Editing a minibinder against a flavin reductase

The target is a flavin reductase from Actinomycetota, possibly one domain of the full protein, and the binder is a helical miniprotein of 63 residues. Every structure and outcome here comes from computation, and no affinity has been measured.

Target sequence: MSRSPSAVDQQDRAFRDCMGTFPTGVTVVTARHGDDAAGMTVNSFTSVSLDPMRVLVCLAHGSRTLAAVRDTERLTISVLANGQEETALAFARPHVPFPWEHVHQERAGFLPVVGAVAVLRCDVDTRMEVGDHDVVVGAVHGFEAGDEEPLAFCRGTFGAFVSEQAPQVARSAS

Starting design: MLTREEKEKIAEEFIEAYEDFLDDDDEFHLQMALYKFVKKNGIEISYEEFMEVVDMLLERIRQ

Predicted starting complex, target first:
Amino acid sequence: MSRSPSAVDQQDRAFRDCMGTFPTGVTVVTARHGDDAAGMTVNSFTSVSLDPMRVLVCLAHGSRTLAAVRDTERLTISVLANGQEETALAFARPHVPFPWEHVHQERAGFLPVVGAVAVLRCDVDTRMEVGDHDVVVGAVHGFEAGDEEPLAFCRGTFGAFVSEQAPQVARSAS
Amino acid sequence: MLTREEKEKIAEEFIEAYEDFLDDDDEFHLQMALYKFVKKNGIEISYEEFMEVVDMLLERIRQ
Repeated sequence: MSRSPSAVDQQDRAFRDCMGTFPTGVTVVTARHGDDAAGMTVNSFTSVSLDPMRVLVCLAHGSRTLAAVRDTERLTISVLANGQEETALAFARPHVPFPWEHVHQERAGFLPVVGAVAVLRCDVDTRMEVGDHDVVVGAVHGFEAGDEEPLAFCRGTFGAFVSEQAPQVARSAS
Repeated sequence: MLTREEKEKIAEEFIEAYEDFLDDDDEFHLQMALYKFVKKNGIEISYEEFMEVVDMLLERIRQ
């Protein structure tokens, strides 16, 4: 039985608007699952600790990616570069075969996204069920980062990060 | 400013083009797909109007 959308939607919408003010990077979490793999685009990535090296992501219950992470206790987190919007969408499509063309396959079972600005190779350290998600803390065994500008998302819009100290071209368009 | 009818039309056209994104109520994925749809089709839309369309899509997913 659906509820009237006016009153409940106003509080729900206000919370979603509030959360939308926080700009995020865009990451893809991938995990092997037997001869197959799962992956999903999330923006719930954050660093946790330097000593020991820990990060976290939040993965929705019911996702094939969380299932793969629970089964293997291993995951790859790829920070997407500016211009990788199509890759972000490829890992957002439900019920499609894993998009192997977007990853490198590594012998240890890690699946970094091709062209990502950064990659973190993790074993699961702890998992915590919180509401409709698991918080998955990753023990970082390897990482790499490049010089590409990261892909950003805020208020329904993809964007790029441009630092105030980025090189400037001081000329008119004429 | 888009009318309610225009926003409903955007939602229906999105559904025709991106039906597979409606199998899952992940709002972040839905927002990404809608953003690409409006940009591909040259639709000028404010954040408030965008989120009204997102709400229309979420309502259809949950039914």

The binder's helix 3 lies across the middle of the site, with F28, Q31, M32 and Y35 against a patch that includes the target's T41, F153 and F158. On one side, helix 2 brings the binder's D20 and F21 to the target's L89, A92 and R93. On the other, acidic residues of helix 4 form salt bridges with the target's R13 and R16. Each step edits the best design so far, called the reference, and is compared with it.

Step 1. D20E, K36M and E52D together are predicted to boost binding. In helix 2, the longer E20 keeps the salt bridge to the target's R93 and also reaches P94. In helix 3, M36 gives up the lysine's salt bridge to the target's E86 but lies against E85, E86, L89 and F158. In helix 4, D52 forms a salt bridge with the target's R13, which E52 only grazed. Better packing and the new charge pair could both contribute, though their effects cannot be separated. All three edits enter the reference.

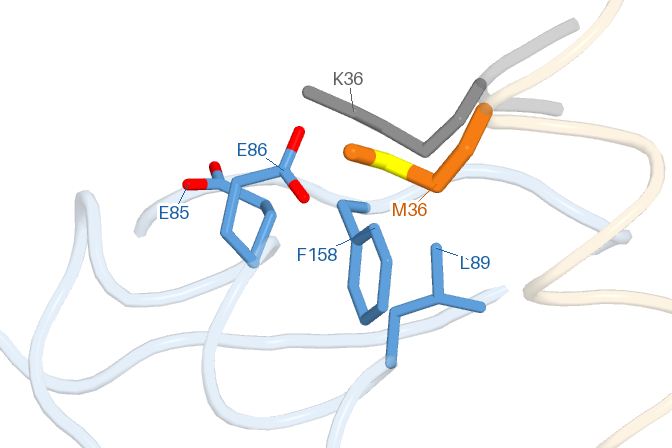
K36M beside the target's E85, E86, L89 and F158, with the old side chain in gray, the new one in orange and target residues in blue. Only one of the repeated predictions is pictured each time, with dashes for its possible hydrogen bonds; the text follows the consensus of the predictions, so the two can differ.

Step 2. With F21Y, M32F and Y47W, predicted affinity is much lower. Y21 loses touch with the target's P94, F32 adds V26 to the methionine's partners, and W47 leaves D17 to rest on R155 and G156. The binder's H29 also loses its hydrogen bond to the backbone of target A92. The bulkier side chains may disturb the fit, and none is kept.

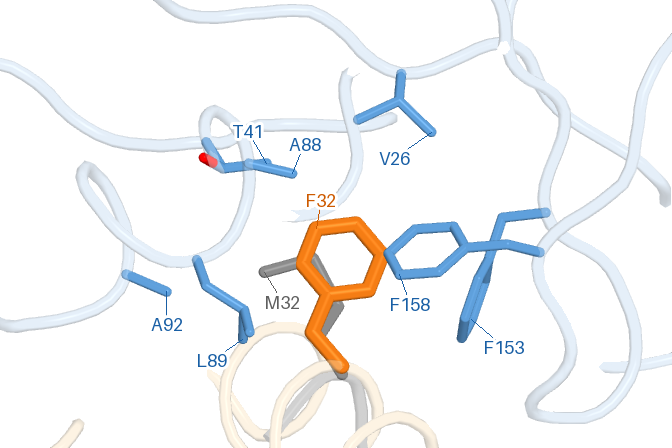
M32F among the target's V26, T41, A88, F153 and F158.

Step 3. Q31V is computed to be unfavorable. The glutamine in helix 3 rests on the target's F153, whereas valine hardly reaches F153 or G156. The binder's E27, M32 and F50 lose packing too. A short, branched side chain probably cannot span this gap, even though it is more hydrophobic, so Q31 stays.

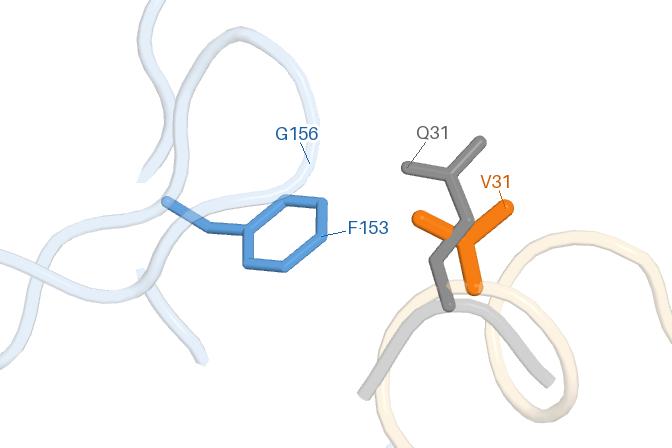
Q31V near the target's F153 and G156.

Step 4. Y47F leaves predicted binding about the same. Removing the hydroxyl from this helix 4 residue removes its hydrogen bond to the target's D17, but the ring still lies against D17 and R155. That bond seems to add little, perhaps because water can satisfy the same groups. The reference keeps Y47.

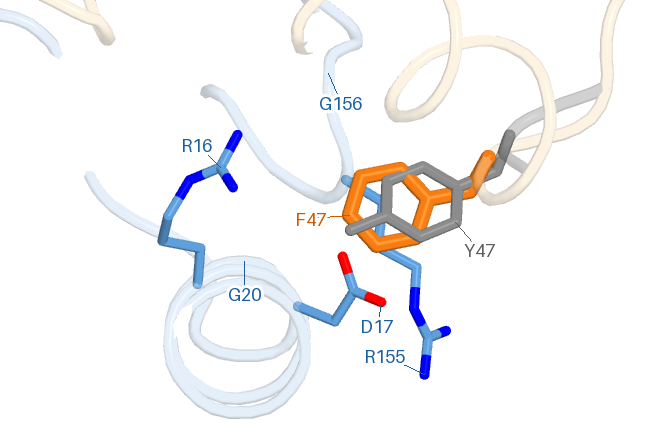
Y47F beside the target's D17 and R155.

Step 5. D52N is predicted to be harmless, though no improvement. The salt bridge to the target's R13 becomes a hydrogen bond from an amide of similar size. A neutral polar partner apparently serves as well as a charged one here. D52 is retained.

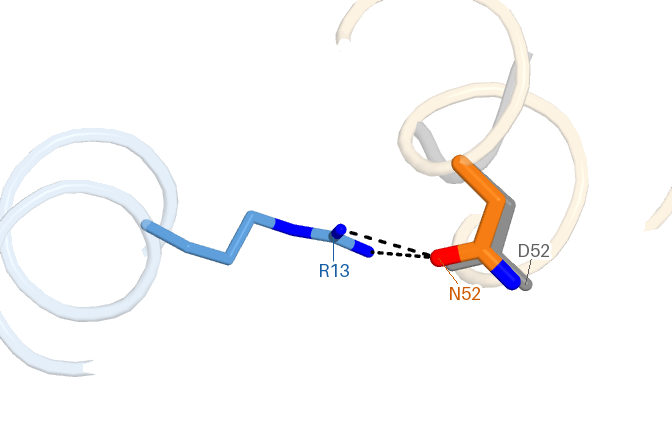
D52N next to the target's R13.

Step 6. Combining F21W, Y47L and D55N is predicted to diminish binding sharply. W21 touches the same target residues as the phenylalanine, but L47 loses D17 and keeps only R155. N55 exchanges salt bridges with the target's R13 and R16 for packing on R13 and a hydrogen bond to R16. The binder's H29 again lets go of the target's A92 backbone. Any of the edits could be responsible, and all are discarded.

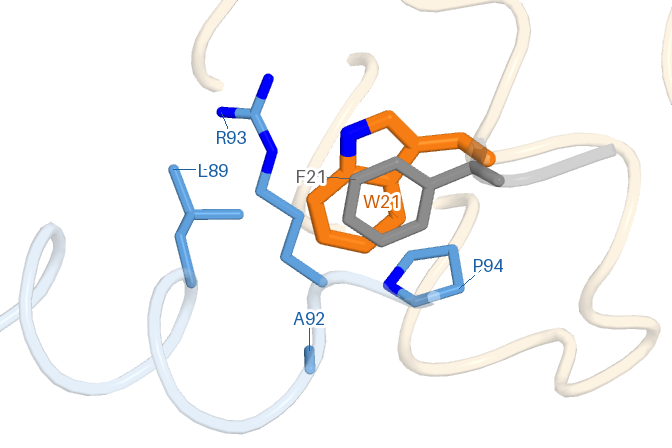
F21W against the target's L89, A92, R93 and P94.

Step 7. Predicted binding is weaker with E20L, F50T and D52E. Leucine cannot keep the salt bridge to the target's R93 and only brushes P94 and V96. The smaller T50, in helix 4, loses the ring's contact with target G156, and E52 slips out of the pairing with R13. Each edit gives something up, so the loss may be shared. The reference is unchanged.

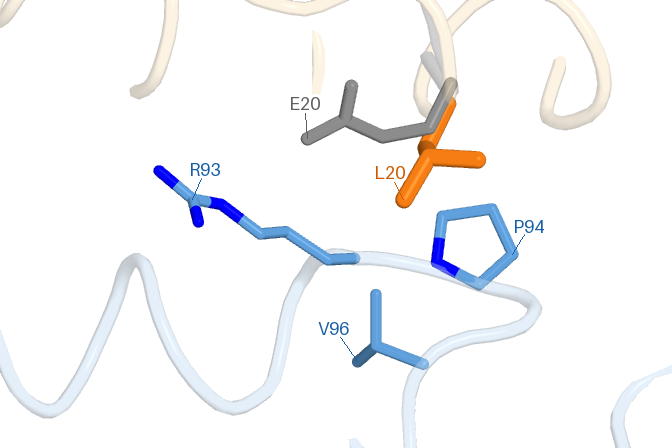
E20L near the target's R93, P94 and V96.

Step 8. D55Y is predicted to be harmful. The tyrosine packs against the target's R13 and R16 and makes hydrogen bonds to R16 and the backbone of D12 and R13, but the aspartate's salt bridges are gone. The binder's R62 now pairs with target D9 while also coming close to the like-charged R16. The new contacts seem a poor substitute for a negative charge between arginines, and D55 stays.

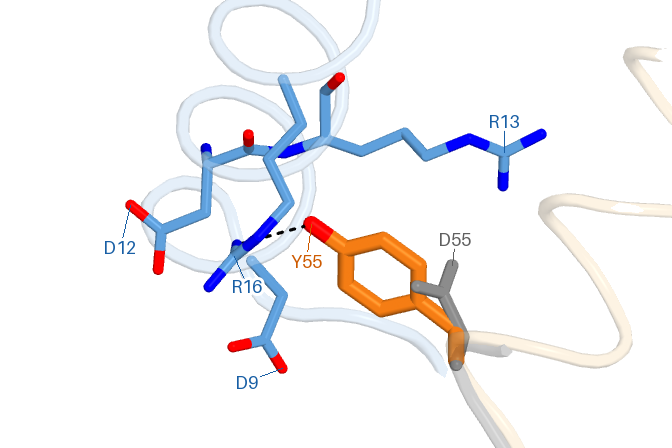
D55Y among the target's D9, D12, R13 and R16.

Step 9. F28H lowers predicted affinity. From helix 3, the phenylalanine packs against the target's V26, T41, V42, N43 and F153, while histidine holds on to N43 alone. The smaller, more polar ring probably fills this largely nonpolar pocket less well. F28 is kept.

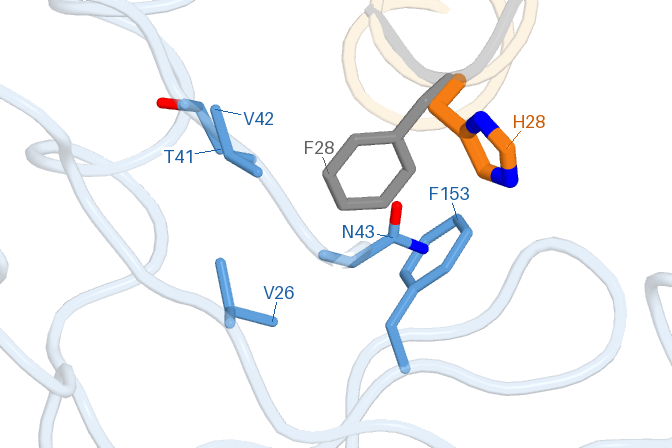
F28H in the pocket formed by the target's V26, T41, V42, N43 and F153.

Step 10. D24I makes no appreciable difference to predicted binding. Either side chain at this loop position rests on the target's P94, and nearby the binder's D23 gains a hydrogen bond to target H95. The position seems to tolerate charged and hydrophobic residues alike. The edit is not adopted.

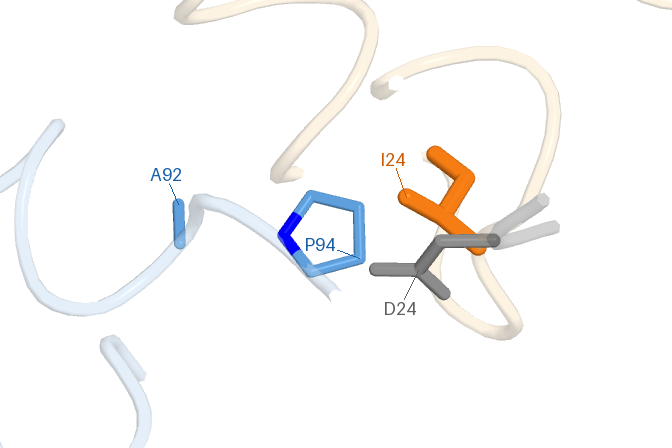
D24I beside the target's A92 and P94.

Step 11. The set Y35F, E48M and D55L is computed to be unfavorable. F35 keeps the target's T157 and F158 and adds G156, and M48 preserves a backbone hydrogen bond to R13. L55 lies against the target's R13 and R16 but cannot form salt bridges with them. That lost charge is a plausible cause, in line with step 8, although it is not isolated here. None of the edits is carried forward.

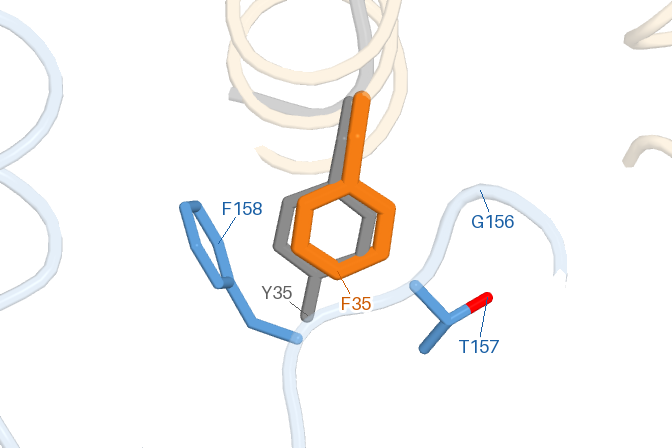
Y35F against the target's G156, T157 and F158.

Step 12. Predicted affinity holds roughly steady with Y35S. The tyrosine in helix 3 covers the target's T157 and F158. Serine gives up T157, still touches F158 and makes a hydrogen bond to the backbone of G156, which may offset the missing ring. The reference retains Y35.

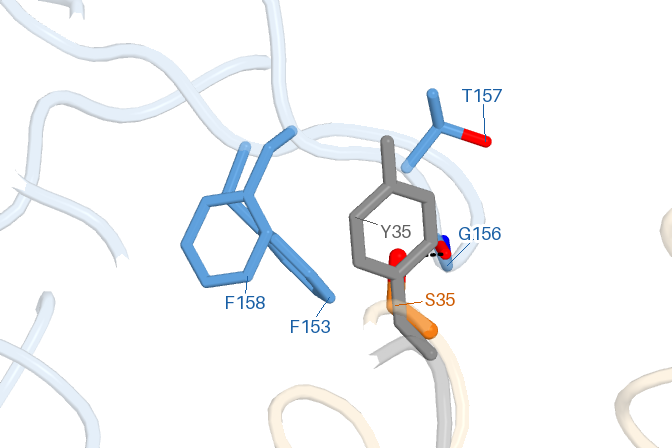
Y35S near the target's G156, T157 and F158.

Step 13. M32I is predicted to be helpful. The methionine in helix 3 touches the target's T41, A88, F153 and F158. Isoleucine keeps T41 and F158, releases A88 and F153, and reaches L89, against which the binder's Y18 now packs as well. A compact, less flexible hydrophobic side chain may fit this spot better, though the contacts alone do not establish why. I32 joins the reference.

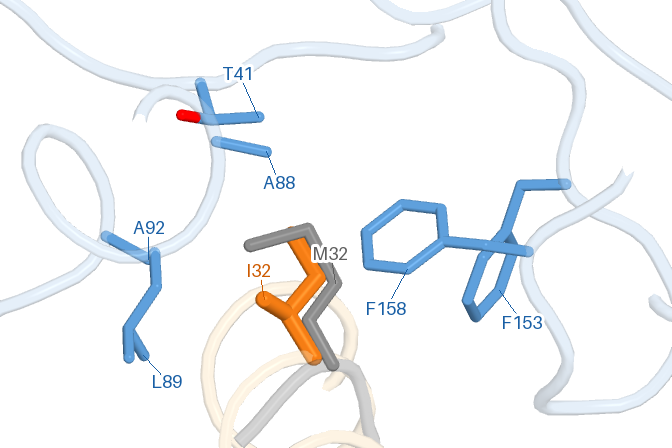
M32I among the target's T41, A88, L89, F153 and F158.

Step 14. E48S has little effect on predicted binding. This helix 4 residue meets the target's R13 through a backbone hydrogen bond, which survives the edit, so the side chain probably matters little. The binder's Y47 loses its hydrogen bond to target D17 without evident cost. E48 remains.

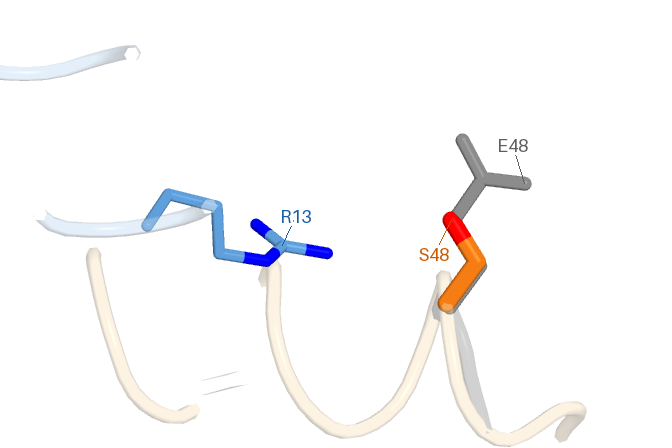
E48S next to the target's R13.

Step 15. With F21W, D23E and M51Y, predicted binding is far weaker. W21 keeps the phenylalanine's partners, and E23 makes a hydrogen bond to the target's H95 where aspartate simply packed. In helix 4, Y51 extends beyond the target's R13 to R16, D17 and R155. Meanwhile the binder's Y18 comes away from target L89, and E27 loses its packing on R16. The larger rings may displace their neighbors, but the contacts identify no single cause. The set is dropped.

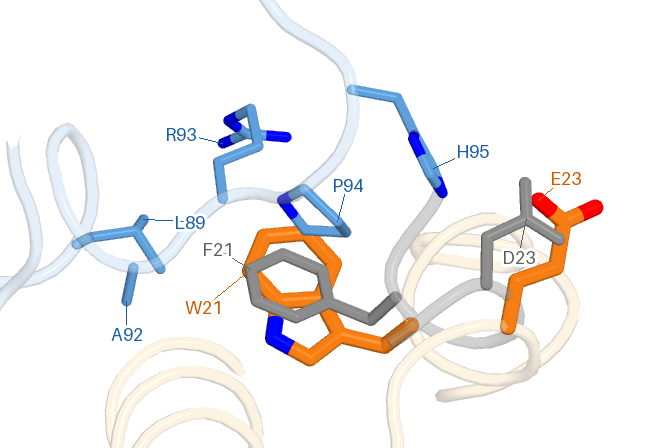
F21W and D23E along the target's L89, A92, R93, P94 and H95.

Step 16. D23G is computed to be about neutral. The aspartate in helix 2 leans on the target's H95, and glycine, with no side chain, scarcely touches it. This contact appears dispensable, but with nothing gained the reference keeps D23.

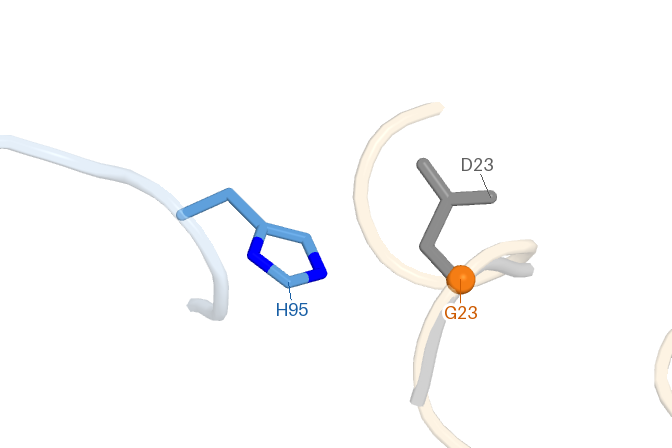
D23G near the target's H95.

Step 17. Predicted affinity is essentially unchanged by D26H. In the loop before helix 3, histidine packs against the target's M40, which aspartate only skims. The binder's Y18 loses contact with target R93, so gain and loss may cancel. D26 stays.

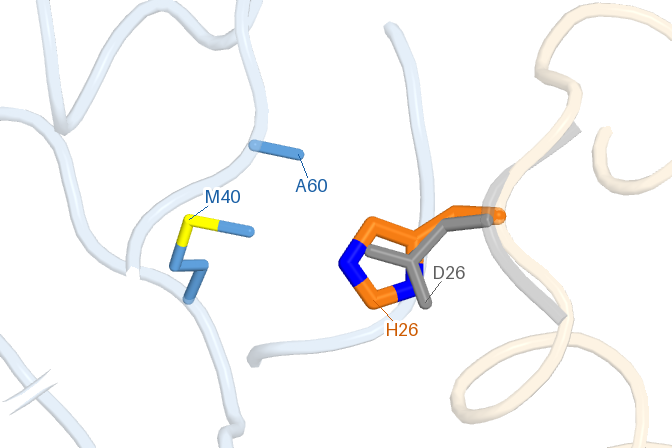
D26H near the target's M40 and A60.

Step 18. E27D, I32R and Y35F together are predicted to diminish binding greatly. The shorter D27 still touches the target's R16 but loses the salt bridge, while F35 keeps the tyrosine's contacts. R32 places a charge against the target's T41, F153 and F158, and the binder's F28 comes away from T41, V42 and F153. Arginine may disrupt this hydrophobic center, although the lost salt bridge could also matter. All three edits are set aside.

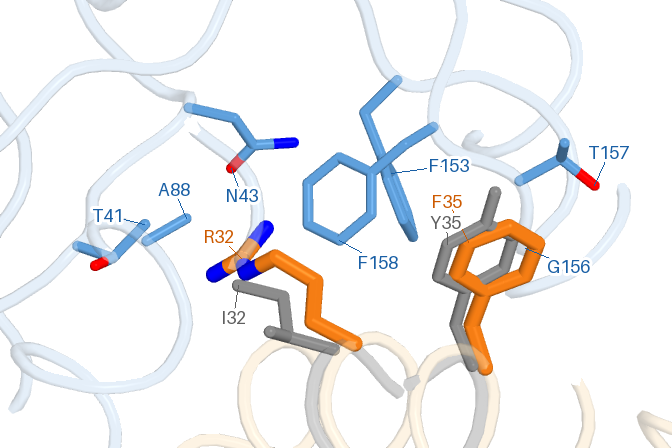
I32R and Y35F near the target's T41, F153, T157 and F158.

Step 19. Y18A, E20K and D52A give much lower predicted affinity. Alanine at loop position 18 loses the tyrosine's packing on the target's L89 and R93. K20 replaces the acidic partner of target R93 with a like charge, and A52 can no longer pair with R13. The binder's H29 also loses its bond to the target's A92 backbone. These losses probably add up, and the edits are not kept.

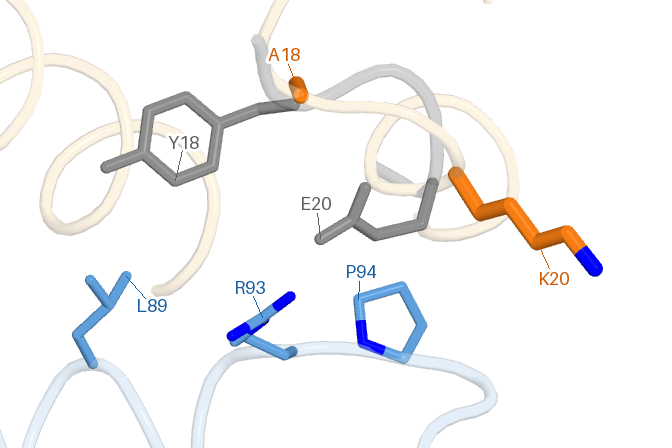
E20K and Y18A near the target's L89, R93 and P94.

The best design overall is the reference from step 13, which carries D20E, M32I, K36M and E52D. It is predicted to bind more strongly than the starting design, and its interface is modelled with confidence.

Final design: MLTREEKEKIAEEFIEAYEEFLDDDDEFHLQIALYMFVKKNGIEISYEEFMDVVDMLLERIRQ

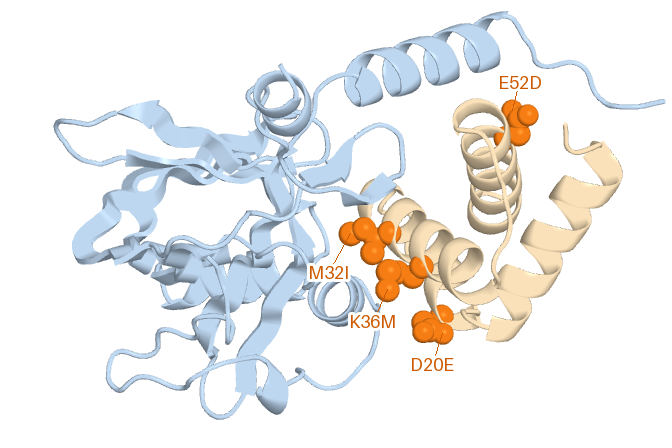
The final complex, with the target in pale blue, the binder in pale orange and the side chains that differ from the start as orange spheres.

For this target, the predictions favor a hydrophobic center on the binder's helix 3. Phenylalanine suits position 28, against the target's T41, V42 and F153, and isoleucine suits position 32, against T41, L89 and F158. Glutamine is preferred to valine at 31. Methionine at 36, the binder's Y18 and F21 over target L89 and R93, and the hydrogen bonds from binder H29 to the target backbone all belong to the best design, though none is tested alone.

Around that center, the predictions favor acidic side chains facing the target's arginines: most clearly binder D55 with R13 and R16, and more tentatively binder E20 with R93 and E27 with R16. Position 52 accepts aspartate or asparagine, and 47 accepts tyrosine or phenylalanine. Binder positions 23, 24, 26, 35 and 48 each tolerate a quite different residue without predicted gain. The changes to avoid are histidine at 28, valine at 31 and replacing the acid at 55. Larger rings at 21, 32, 47 or 51, arginine at 32 and lysine at 20 also warrant caution, since they appear only in combinations with much weaker predicted binding.